# A nanobody on the N-terminal face of ClpP: a residue-by-residue account

The target is the proteolytic subunit of the ATP-dependent Clp protease (ClpP) from Actinomycetes, possibly one domain of it. ClpP is a serine protease that degrades proteins fed to it by partner ATPases. The binder is a nanobody, numbered sequentially along the chain shown. The structures and effects described here are likely, but they are untested predictions from a structural model.

Target sequence: MATVDPAAQDNYIYNRLLKERIIWLGSEVRDENANAICSQLLLLSAENPEKDIYLYINSPGGSVTAGMAIYDTMQFIPNDVVTVATGLAASMGQFLLSSGTKGKRYATPNARILMHQPPAASAARPPISRSRPS

Starting nanobody sequence: EVQLVESGGGLVQPGGSLRLSCAASGRTDSTIMDGWFRQAPGKGRELVASILWINGSTYYPDSVEGRFTISRDNAKRMVYLQMNSLRAEDTAVYYCAAVDLSGSSPSFSYWGQGTQVTVSS

The predicted pose of the binder on its target:
């Protein structure tokens, strides 16, 4: 019997999400969570290279170097990566949202997507939301 | 702020059925999981069902698998727990809960007041 108390709740939720191939970016992008996310991407890819992996994003952004590690891993693996913005996808969070597989980039109805100006390159088009019409 | 209100509890004979309802208001896009917990007297809270928003995937512990079903109706902002083949050990206060994504980790942060289910022998 699975019993969830407050102390064990986080492990249950994260494990439940990962079993459904859902990776959660719910905070500022930092080296520590980027390393965890990259490891989860690689693990899920190794378990099944043909099934989609879901990256849920609620993030104000953060470290560019950390974010590029996630981006490079998303591009490296053969899987489609479905990106879903909820709450906030800003700066590096918006970049990662737009880095999902074409046609598989979504936002929930109340998500806010905020783009910072690119520092030196021609601006890409703003991220395309693929959420259901509301 | 998310507010959850349970209804549908009551007294039922062993082998009977009940359907619990959870009305949600103030729900934001950050809710990714709904769940039902129960708490019998003198015991801790126990998860008895959960459902993910993204794909509708459900989870049940062995003690209720095959007897309980969680479902949701997004248009009505409702989450349900259908309880069949009820047993005396199912007697508890039942709570609906929602996972909050606003912190650094997901958690069941929103809870209803609870509804009593009593299975009389």
């Amino acid at each position: 019997m699975a019993t969830v108390d407050p102390a064990a709740q986080d492990n249950y939720i994260y494990n439940r999400l990962l079993k459904e191939r859902i990776i959660w970016l719910g905070s500022e992008v930092r080296d520590e969570n980027a390393n965890a996310i990259c490891s989860q991407l690689l693990l899920l890819s190794a378990e099944n290279p043909e099934k989609d992996i879901y990256l849920y994003i609620n993030s104000p952004g953060g470290s560019v170097t950390a974010g590029m590690a996630i981006y490079d891993t998303m591009q490296f693996i053969p899987n489609d990566v479905v990106t879903v913005a909820t709450g906030l996808a800003a700066s590096m969070g918006q970049f990662l949202l737009s880095s999902g597989t074409k046609g598989k980039r979504y936002a929930t109805p109340n998500a806010r997507i905020l783009m910072h100006q690119p520092p030196a390159a021609s601006a890409a088009r703003p991220p395309i939301s693929r959420s259901r019409p509301s | 702020e998310v507010q959850l209100v349970e209804s549908g509890g009551g007294l039922v004979q062993p082998g009977g059925s009940l359907r619990l309802s959870c009305a949600a208001s103030g729900r934001t896009d950050s809710t990714i999981m709904d769940g039902w917990f129960r708490q019998a007297p003198g015991k801790g809270r126990e998860l008895v069902a959960s459902i993910l928003w993204i794909n509708g995937s459900t989870y049940y512990p062995d003690s209720v698998e095959g007897r309980f079903t969680i479902s949701r109706d997004n248009a009505k902002r409702m989450v349900y727990l259908q309880m069949n083949s009820l047993r005396a050990e199912d007697t508890a206060v039942y709570y609906c809960a929602a996972v909050d994504l606003s912190g650094s980790s997901p958690s069941f942060s929103y809870w209803g007041q609870g509804t009593q289910v009593t299975v009389s022998s």

## The starting pose

The nanobody sits over the target's N-terminal segment, mainly the helical stretch from Pro6 to Glu20, and reaches the strand residues Ile22, Trp24 and Tyr56 and the loops around Thr86 and Asn110. All three binding loops take part. In CDR1, binder Asp29 hydrogen-bonds near target Thr108 and Asn110, while binder Ile32 rests against target Leu17 and Trp24. In CDR2, binder Ser50 hydrogen-bonds to target Tyr12, binder Leu52 lies along target Arg16 and Glu20, and binder Asn55 and Ser57 hydrogen-bond to the same stretch. In CDR3, binder Val99, Pro106 and Phe108 gather around target Ile13.

## CDR3 over the start of the helix

The first variant combines Gly103→Ala and Phe108→Ser, both in CDR3. It is a poorer predicted binder than the starting design, which remains the working design. Before the change, Gly103 only grazes target Gly26, while Phe108 lies against target Gln9 and Ile13 and its backbone hydrogen-bonds to Gln9. With both substitutions the model no longer settles on a reliable placement, so new contacts cannot be read. Losing a large aromatic side chain beside Ile13 may contribute, but the two changes are not separated.

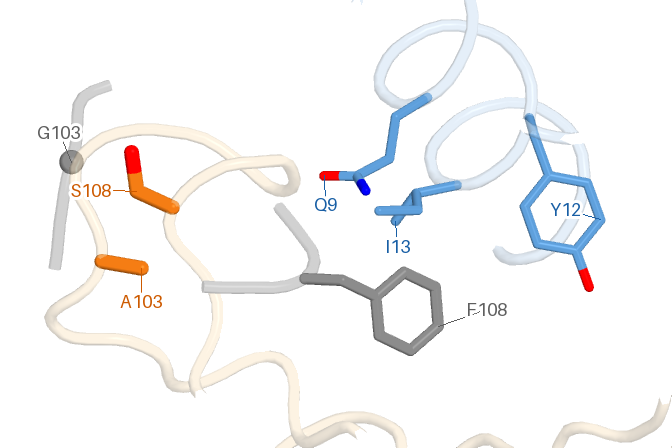
Phe108→Ser and Gly103→Ala, laid onto the earlier design's pose, with the old side chains gray, the new ones orange and target residues Gln9, Tyr12 and Ile13 blue. Dashes in these pictures mark polar contacts in a single prediction; the text goes by what most predictions agree on, which may be fewer bonds.

## CDR2 beside Arg16

The next variant carries one substitution in CDR2, Ser57→Trp. It scores below the working design and is set aside. Ser57 is a small polar residue whose backbone hydrogen-bonds to target Arg16 and whose side chain hydrogen-bonds to target Arg16 and Glu20. With Trp57 the predicted placement becomes unreliable. A plausible reason is size: a bulky indole replaces a small hydroxyl side chain at a closely contacted spot.

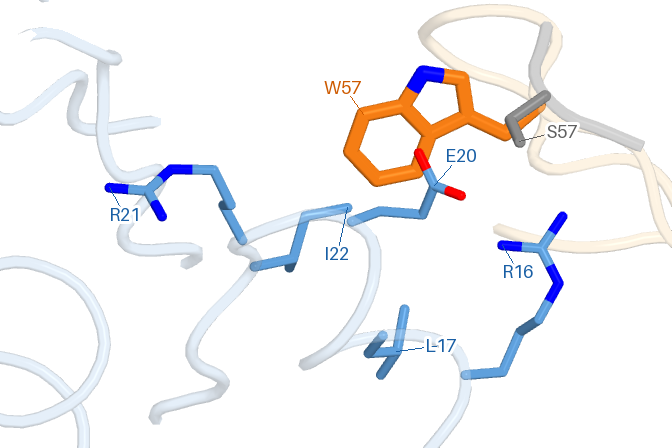
Ser57→Trp, laid onto the earlier design's pose, near target Arg16, Leu17, Glu20, Arg21 and Ile22.

Another single substitution in CDR2 follows, Ser50→Asp. This variant is a far better predicted binder and becomes the working design, so Asp50 is carried forward. Ser50 offers one hydrogen bond, to target Tyr12. Asp50 keeps it, and adds a salt bridge and close packing with target Arg16. The likely reason is charge: an acid now faces a basic side chain.

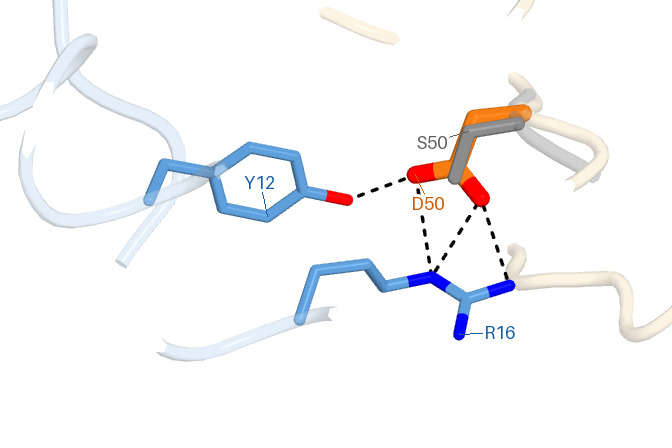
Ser50→Asp beside target Tyr12 and Arg16.

## The CDR2 edge and the CDR3 tip

Four substitutions come together in this variant: Tyr59→Gln in CDR2, and Leu101→Arg, Pro106→Leu and Ser107→Arg in CDR3. It scores above the working design and replaces it, with all four changes kept. Gln59 stays against target Arg16, as Tyr59 did. Arg101 keeps Leu101's contact with target Trp24 and adds Thr86, by packing and a hydrogen bond, while its backbone hydrogen-bonds to target Asn58. Leu106 retains Pro106's contacts with target Ile13 and Tyr14, reaches Trp24, and gains a backbone hydrogen bond to Tyr14. Arg107 forms a salt bridge with target Asp10, where Ser107 had only a light touch on Ile13.

The pose also shifts: framework Arg45 gains a backbone-to-backbone hydrogen bond with target Val4, and Phe108 loses its contact with target Tyr12. The added polar and nonpolar contacts fit the gain, but no single substitution can claim it.

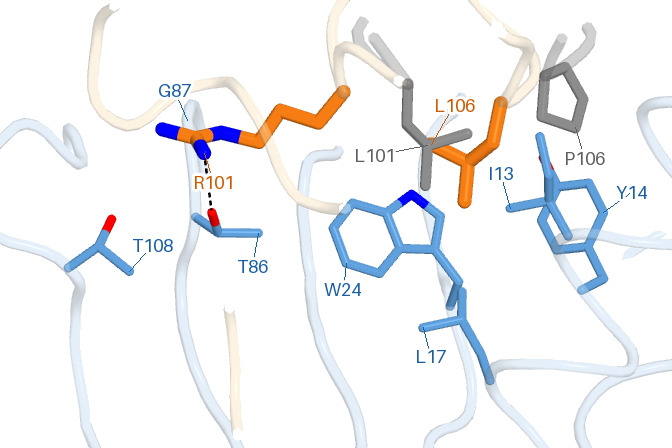
Pro106→Leu and Leu101→Arg near target Ile13, Tyr14, Leu17, Trp24, Thr86, Gly87 and Thr108.

## The CDR2 tip near Ile22 and Tyr56

This variant pairs Trp53→His with Ile54→Met. It is a better predicted binder than the working design, and both substitutions are carried forward. Position 53 has no lasting contact with the target before or after. Met54 rests against target Ile22 and Tyr56, just as Ile54 did. The contacts therefore do not explain the improvement, nor show which change matters.

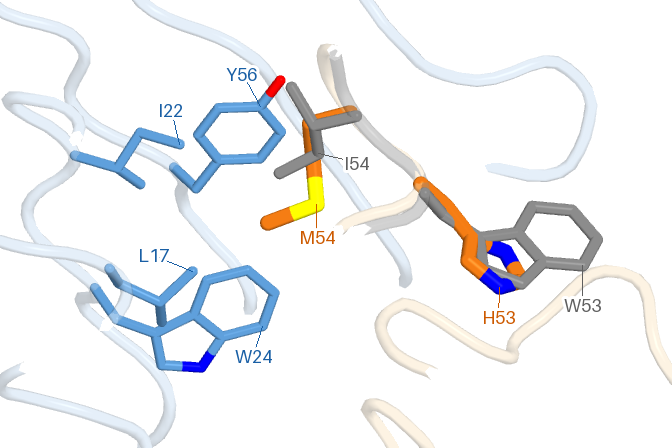
Ile54→Met and Trp53→His near target Leu17, Ile22, Trp24 and Tyr56.

## Two aliphatic swaps, in CDR2 and CDR3

Here Thr58→Val in CDR2 joins Val99→Leu in CDR3. The variant scores below the working design, which stands. Both residues keep their own contacts: position 58 still brushes target Arg16, and position 99 still sits against target Ile13. The losses are elsewhere: Arg45's backbone bond to target Val4, Leu52's packing on Arg16, and Leu106's backbone bond to Tyr14. The extra bulk at 99 may have nudged the pose, though the pairing leaves that open.

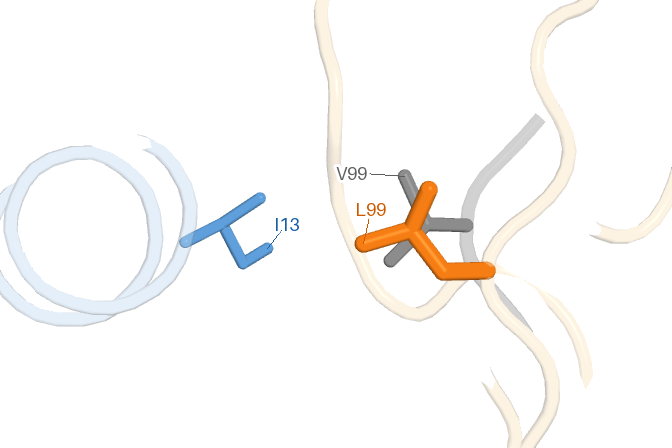
Val99→Leu beside target Ile13.

## CDR3 between Ile13 and Trp24

Two CDR3 residues change in the next variant, Ser104→Ala and Leu106→Lys. It is a poorer predicted binder, and the working design is unchanged. Ser104 makes only light contact with the target, and so does Ala104. The larger difference is at 106: Leu106 nestles against target Ile13, Tyr14 and Trp24 and has its backbone bond to Tyr14, whereas Lys106 merely skims Gln9, Asp10, Ile13 and Tyr14. Framework Trp111 also loses target Pro6. A charged side chain probably suits this largely nonpolar patch less well.

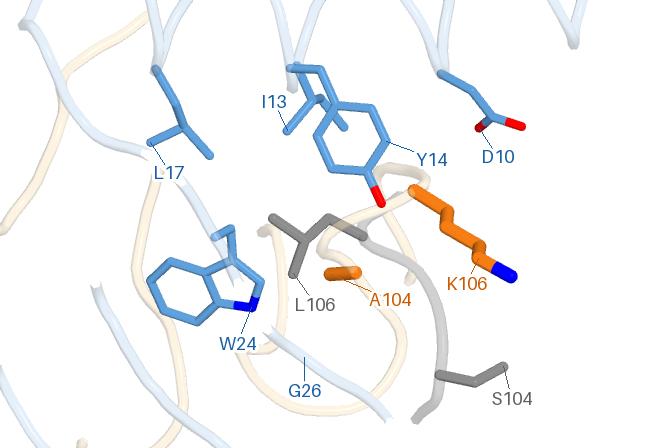
Leu106→Lys and Ser104→Ala near target Asp10, Ile13, Tyr14, Leu17, Trp24 and Gly26.

## CDR1 and its neighbors in CDR2

In CDR1, Asp29→Gly is combined with Ile32→Val. The variant scores about level with the working design and is not adopted. Gly29 loses Asp29's hydrogen bond to target Asn110, while Val32 keeps Ile32's contact with target Trp24. Met54 gains target Leu17 and Trp111 loses Pro6. The Asn110 bond thus appears to be worth little here, unless the other change hides its cost.

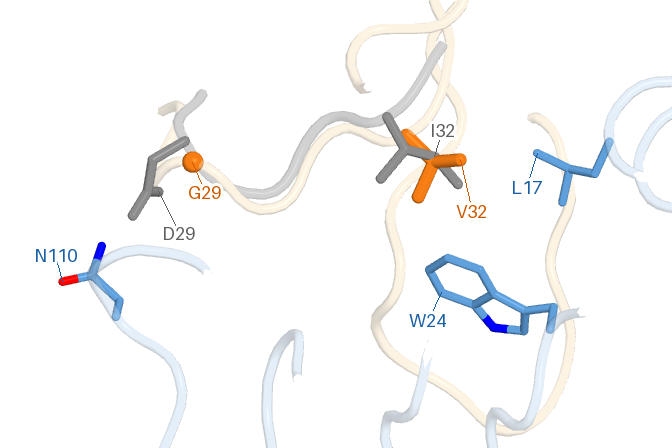
Ile32→Val and Asp29→Gly near target Leu17, Trp24 and Asn110.

The next variant joins Ile32→Leu in CDR1 to Leu52→Gly in CDR2. It is a far poorer predicted binder, so the working design stays. Leu32 keeps target Trp24 and adds Leu17. Leu52, however, spans target Arg16, Leu17 and Glu20, and Gly52 leaves only faint contact with Arg16 and Glu20. Asp29 and Asn55 lose their hydrogen bonds to target Asn110 and Glu20, and Met54 trades Tyr56 for new contacts with Glu20 and Tyr54. The missing side chain at 52 is the likelier source of the loss, but the pair is not separated.

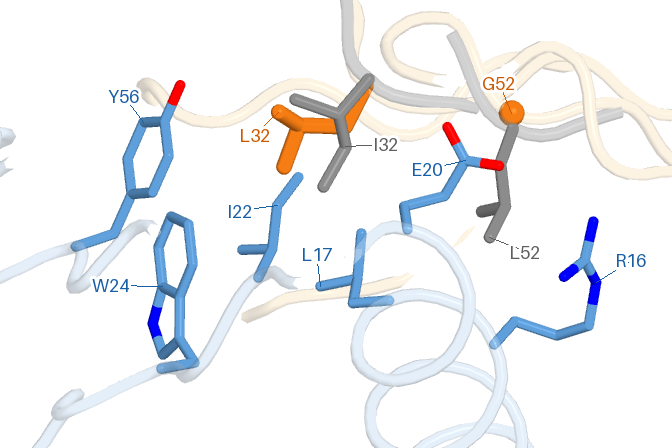
Leu52→Gly and Ile32→Leu, with the old binder laid onto the new pose, near target Arg16, Leu17, Glu20, Ile22, Trp24 and Tyr56.

## Position 106 on its own

A single CDR3 substitution, Leu106→Pro, restores the starting residue at this position. The variant scores below the working design and is not kept. Pro106 still lies against target Ile13, Tyr14 and Trp24, but the backbone hydrogen bond to Tyr14 is gone. That lost bond is the one listed difference and may account for the result.

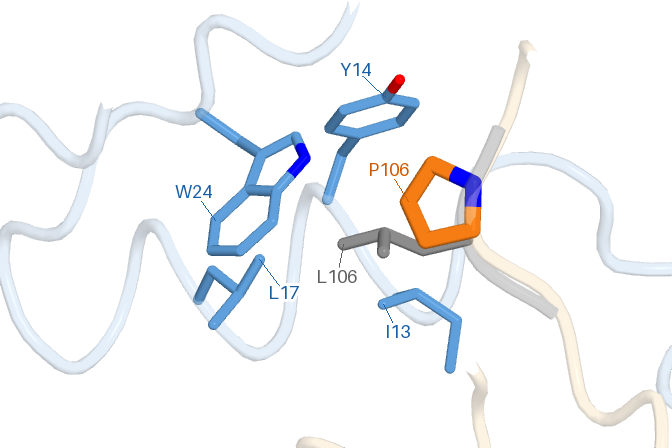
Leu106→Pro near target Ile13, Tyr14, Leu17 and Trp24.

## Position 52 along the helix

Ile32→Val returns in this variant, now with Leu52→Tyr. Prediction places it far below the working design, which remains in place. Val32 has no lasting contact this time, and Tyr52 keeps target Leu17 and Glu20, gains Ile22, and gives up Arg16. Asp29's bond to Asn110, Met54's contact with Ile22 and Ser57's packing on Glu20 also disappear. The larger aromatic ring may fit poorly among these neighbors, although Val32 could share the blame.

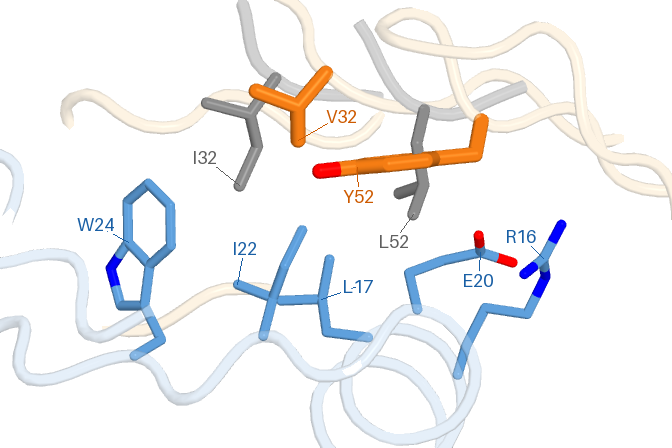
Leu52→Tyr and Ile32→Val near target Arg16, Leu17, Glu20, Ile22 and Trp24.

Four substitutions follow: Leu52→Gln, Ser57→Tyr and Gln59→Glu in CDR2, with Ser105→Val in CDR3. Together they make a far poorer predicted binder, and none is retained. Gln52 still touches target Arg16 and Leu17, and its side chain hydrogen-bonds to Arg16's backbone, but it loses Glu20. Tyr57 keeps its backbone bond to Arg16 and its packing on Glu20, without Ser57's side-chain hydrogen bonds. Glu59 gains salt bridges with target Arg16 and Lys19, and position 105 still makes only light contact with Tyr14. Asn55's bond to Glu20 is lost as well. The new charge pairs evidently do not offset the rest, whichever change costs most.

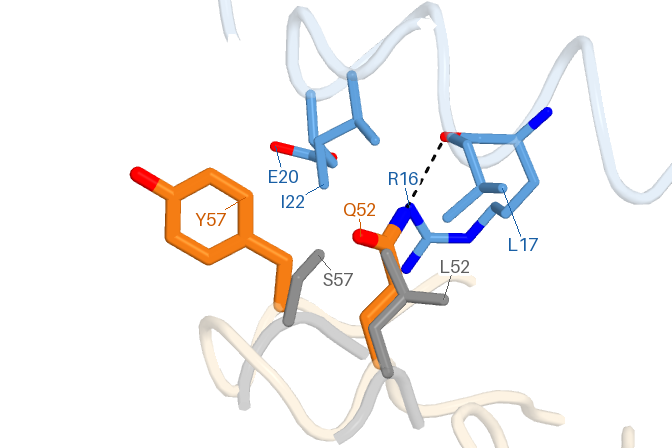
Ser57→Tyr and Leu52→Gln near target Arg16, Leu17, Glu20 and Ile22.

This variant brings Leu52→Ser and Thr58→Tyr in CDR2 together with Ser104→Tyr and Ser105→His in CDR3. It scores far below the working design, which is retained. Ser52 only skims target Arg16 and Leu17, and Tyr58 touches Arg16 as lightly as Thr58 did. In CDR3, Tyr104 settles on target Ser27, and His105 packs against Asp10 and Tyr14 and hydrogen-bonds to Asp10's backbone. Asn55 and Phe108 gain packing on Glu20 and Tyr12, while Asp29 loses Asn110. The small polar side chain at 52 probably gives up useful nonpolar contact, but four changes are mixed here.

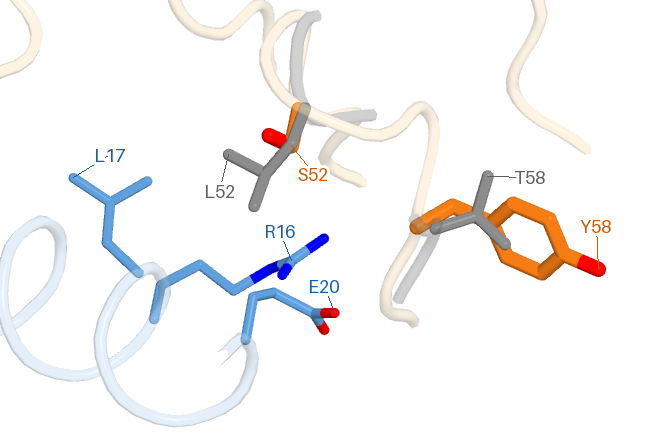
Leu52→Ser and Thr58→Tyr near target Arg16, Leu17 and Glu20.

Leu52→Phe is tested alone. It is a poorer predicted binder than the working design and is not carried forward. Phe52 holds target Leu17 and gains Ile22, but loses Arg16 and Glu20. Met33 also loses Arg16, Met54 loses Ile22 and Asp29 loses Asn110, while Phe108 regains Tyr12. The bulkier ring seems to disturb neighboring contacts.

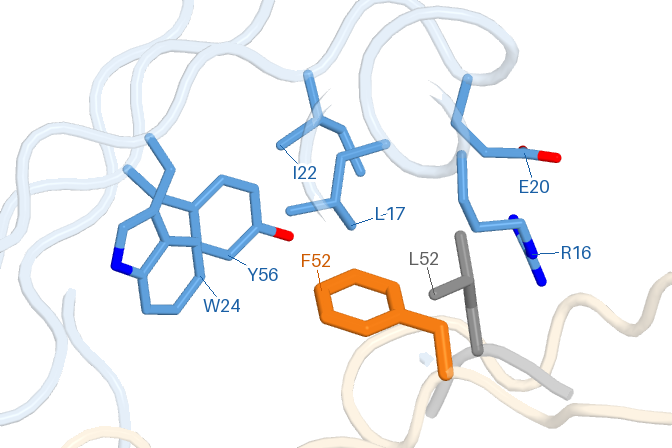
Leu52→Phe near target Arg16, Leu17, Glu20, Ile22, Trp24 and Tyr56.

## Charge in CDR2 and CDR3

Asp50→Ser and Leu52→Met in CDR2 are joined by Arg101→Glu and Ser104→Lys in CDR3. This combination scores far below the working design, which is kept. Ser50 hydrogen-bonds to target Tyr12 and Arg16 but has no salt bridge. Met52 preserves all of Leu52's contacts. Glu101 keeps target Trp24 but loses both Thr86 contacts and the backbone bond to Asn58, and Lys104 touches the target as lightly as Ser104. Gln59 gains a bond to Tyr12, while Ser57 and Trp111 lose packing on Glu20 and Pro6. Loss of the acid facing Arg16 is a likely contributor, though not an isolated one.

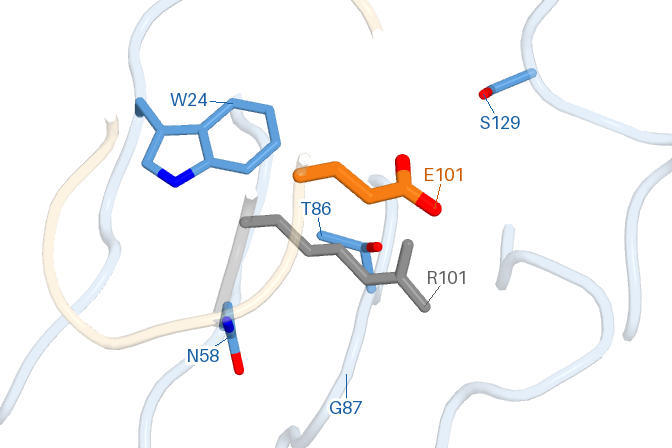
Arg101→Glu near target Trp24, Asn58, Thr86, Gly87 and Ser129.

## Bulk across all three loops

The substitutions here are Asp29→Trp in CDR1, Asn55→Tyr and Ser57→Thr in CDR2, and Leu106→Phe in CDR3. The variant is a far poorer predicted binder, and the working design is unchanged. Trp29 finds no lasting contact in place of the bond to target Asn110. Tyr55 packs against Glu20, Ile22 and Tyr54 but loses Asn55's hydrogen bond to Glu20. Thr57 keeps the backbone bond to Arg16 and the bond to Glu20, but not the side-chain bond to Arg16. Phe106 adds Leu17 to its nonpolar neighbors yet loses the backbone bond to Tyr14, and Met54 loses Ile22. Added bulk may swap specific hydrogen bonds for looser packing, with no one change singled out.

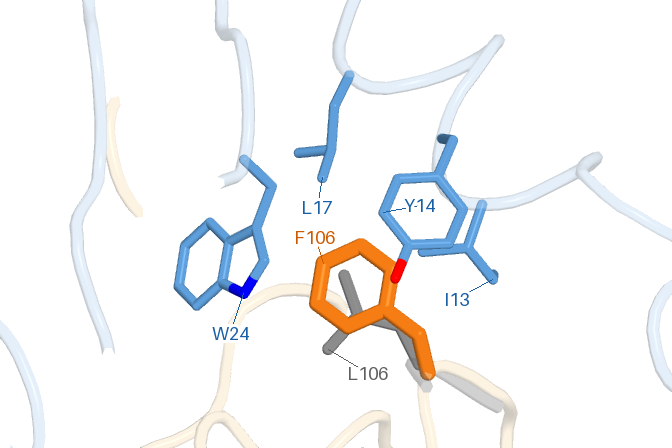
Leu106→Phe near target Ile13, Tyr14, Leu17 and Trp24.

## The final design

The best predicted binder is the working design carrying Ser50→Asp, Trp53→His, Ile54→Met, Tyr59→Gln, Leu101→Arg, Pro106→Leu and Ser107→Arg. It scores far above the starting design, and its modelled interface is confident. Arg107's salt bridge to target Asp10, seen when that residue is introduced, is not among the contacts of this final pose.

Final nanobody sequence: EVQLVESGGGLVQPGGSLRLSCAASGRTDSTIMDGWFRQAPGKGRELVADILHMNGSTQYPDSVEGRFTISRDNAKRMVYLQMNSLRAEDTAVYYCAAVDRSGSSLRFSYWGQGTQVTVSS

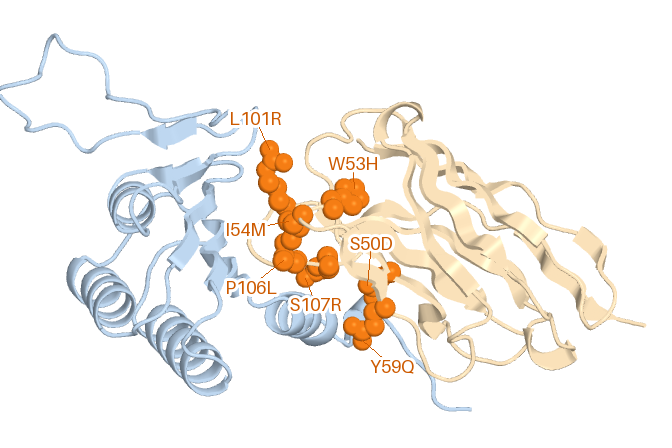
The whole final complex, with the target pale blue, the binder pale orange and the side chains that differ from the start shown as orange spheres.

## What this surface wants from a binder

The predictions favor an acid at binder position 50, facing target Arg16 and Tyr12. This is the clearest lesson, because Ser50→Asp alone brings a large gain.

At position 52, they favor leucine, lying along target Arg16, Leu17 and Glu20. Phenylalanine alone is worse. Glycine, serine, glutamine, tyrosine and methionine all appear in much weaker combinations, though methionine keeps the contacts and may not be at fault.

Position 106 also favors leucine, which pairs nonpolar contact with a backbone bond to target Tyr14. Proline alone is worse, and lysine and phenylalanine occur only in poorer combinations.

Position 57 favors a small serine bonded to target Arg16 and Glu20. Tryptophan alone is worse, and the variants with tyrosine or threonine also fall, alongside other changes.

Support is more tentative for Arg101 near target Thr86 and Asn58, Gln59 beside Arg16, and Phe108 near Ile13, since each was tested only in combination. His53 and Met54 belong to a favorable pair that the contacts do not explain. Position 29 looks more forgiving: glycine there, paired with valine at 32, leaves the prediction about unchanged.

What to avoid, then, is bulk at 57, an aromatic ring or a lost side chain at 52, and giving up the acid at 50. New contacts alone are a poor guide: several variants gain salt bridges, hydrogen bonds or packing and are still predicted to bind less well.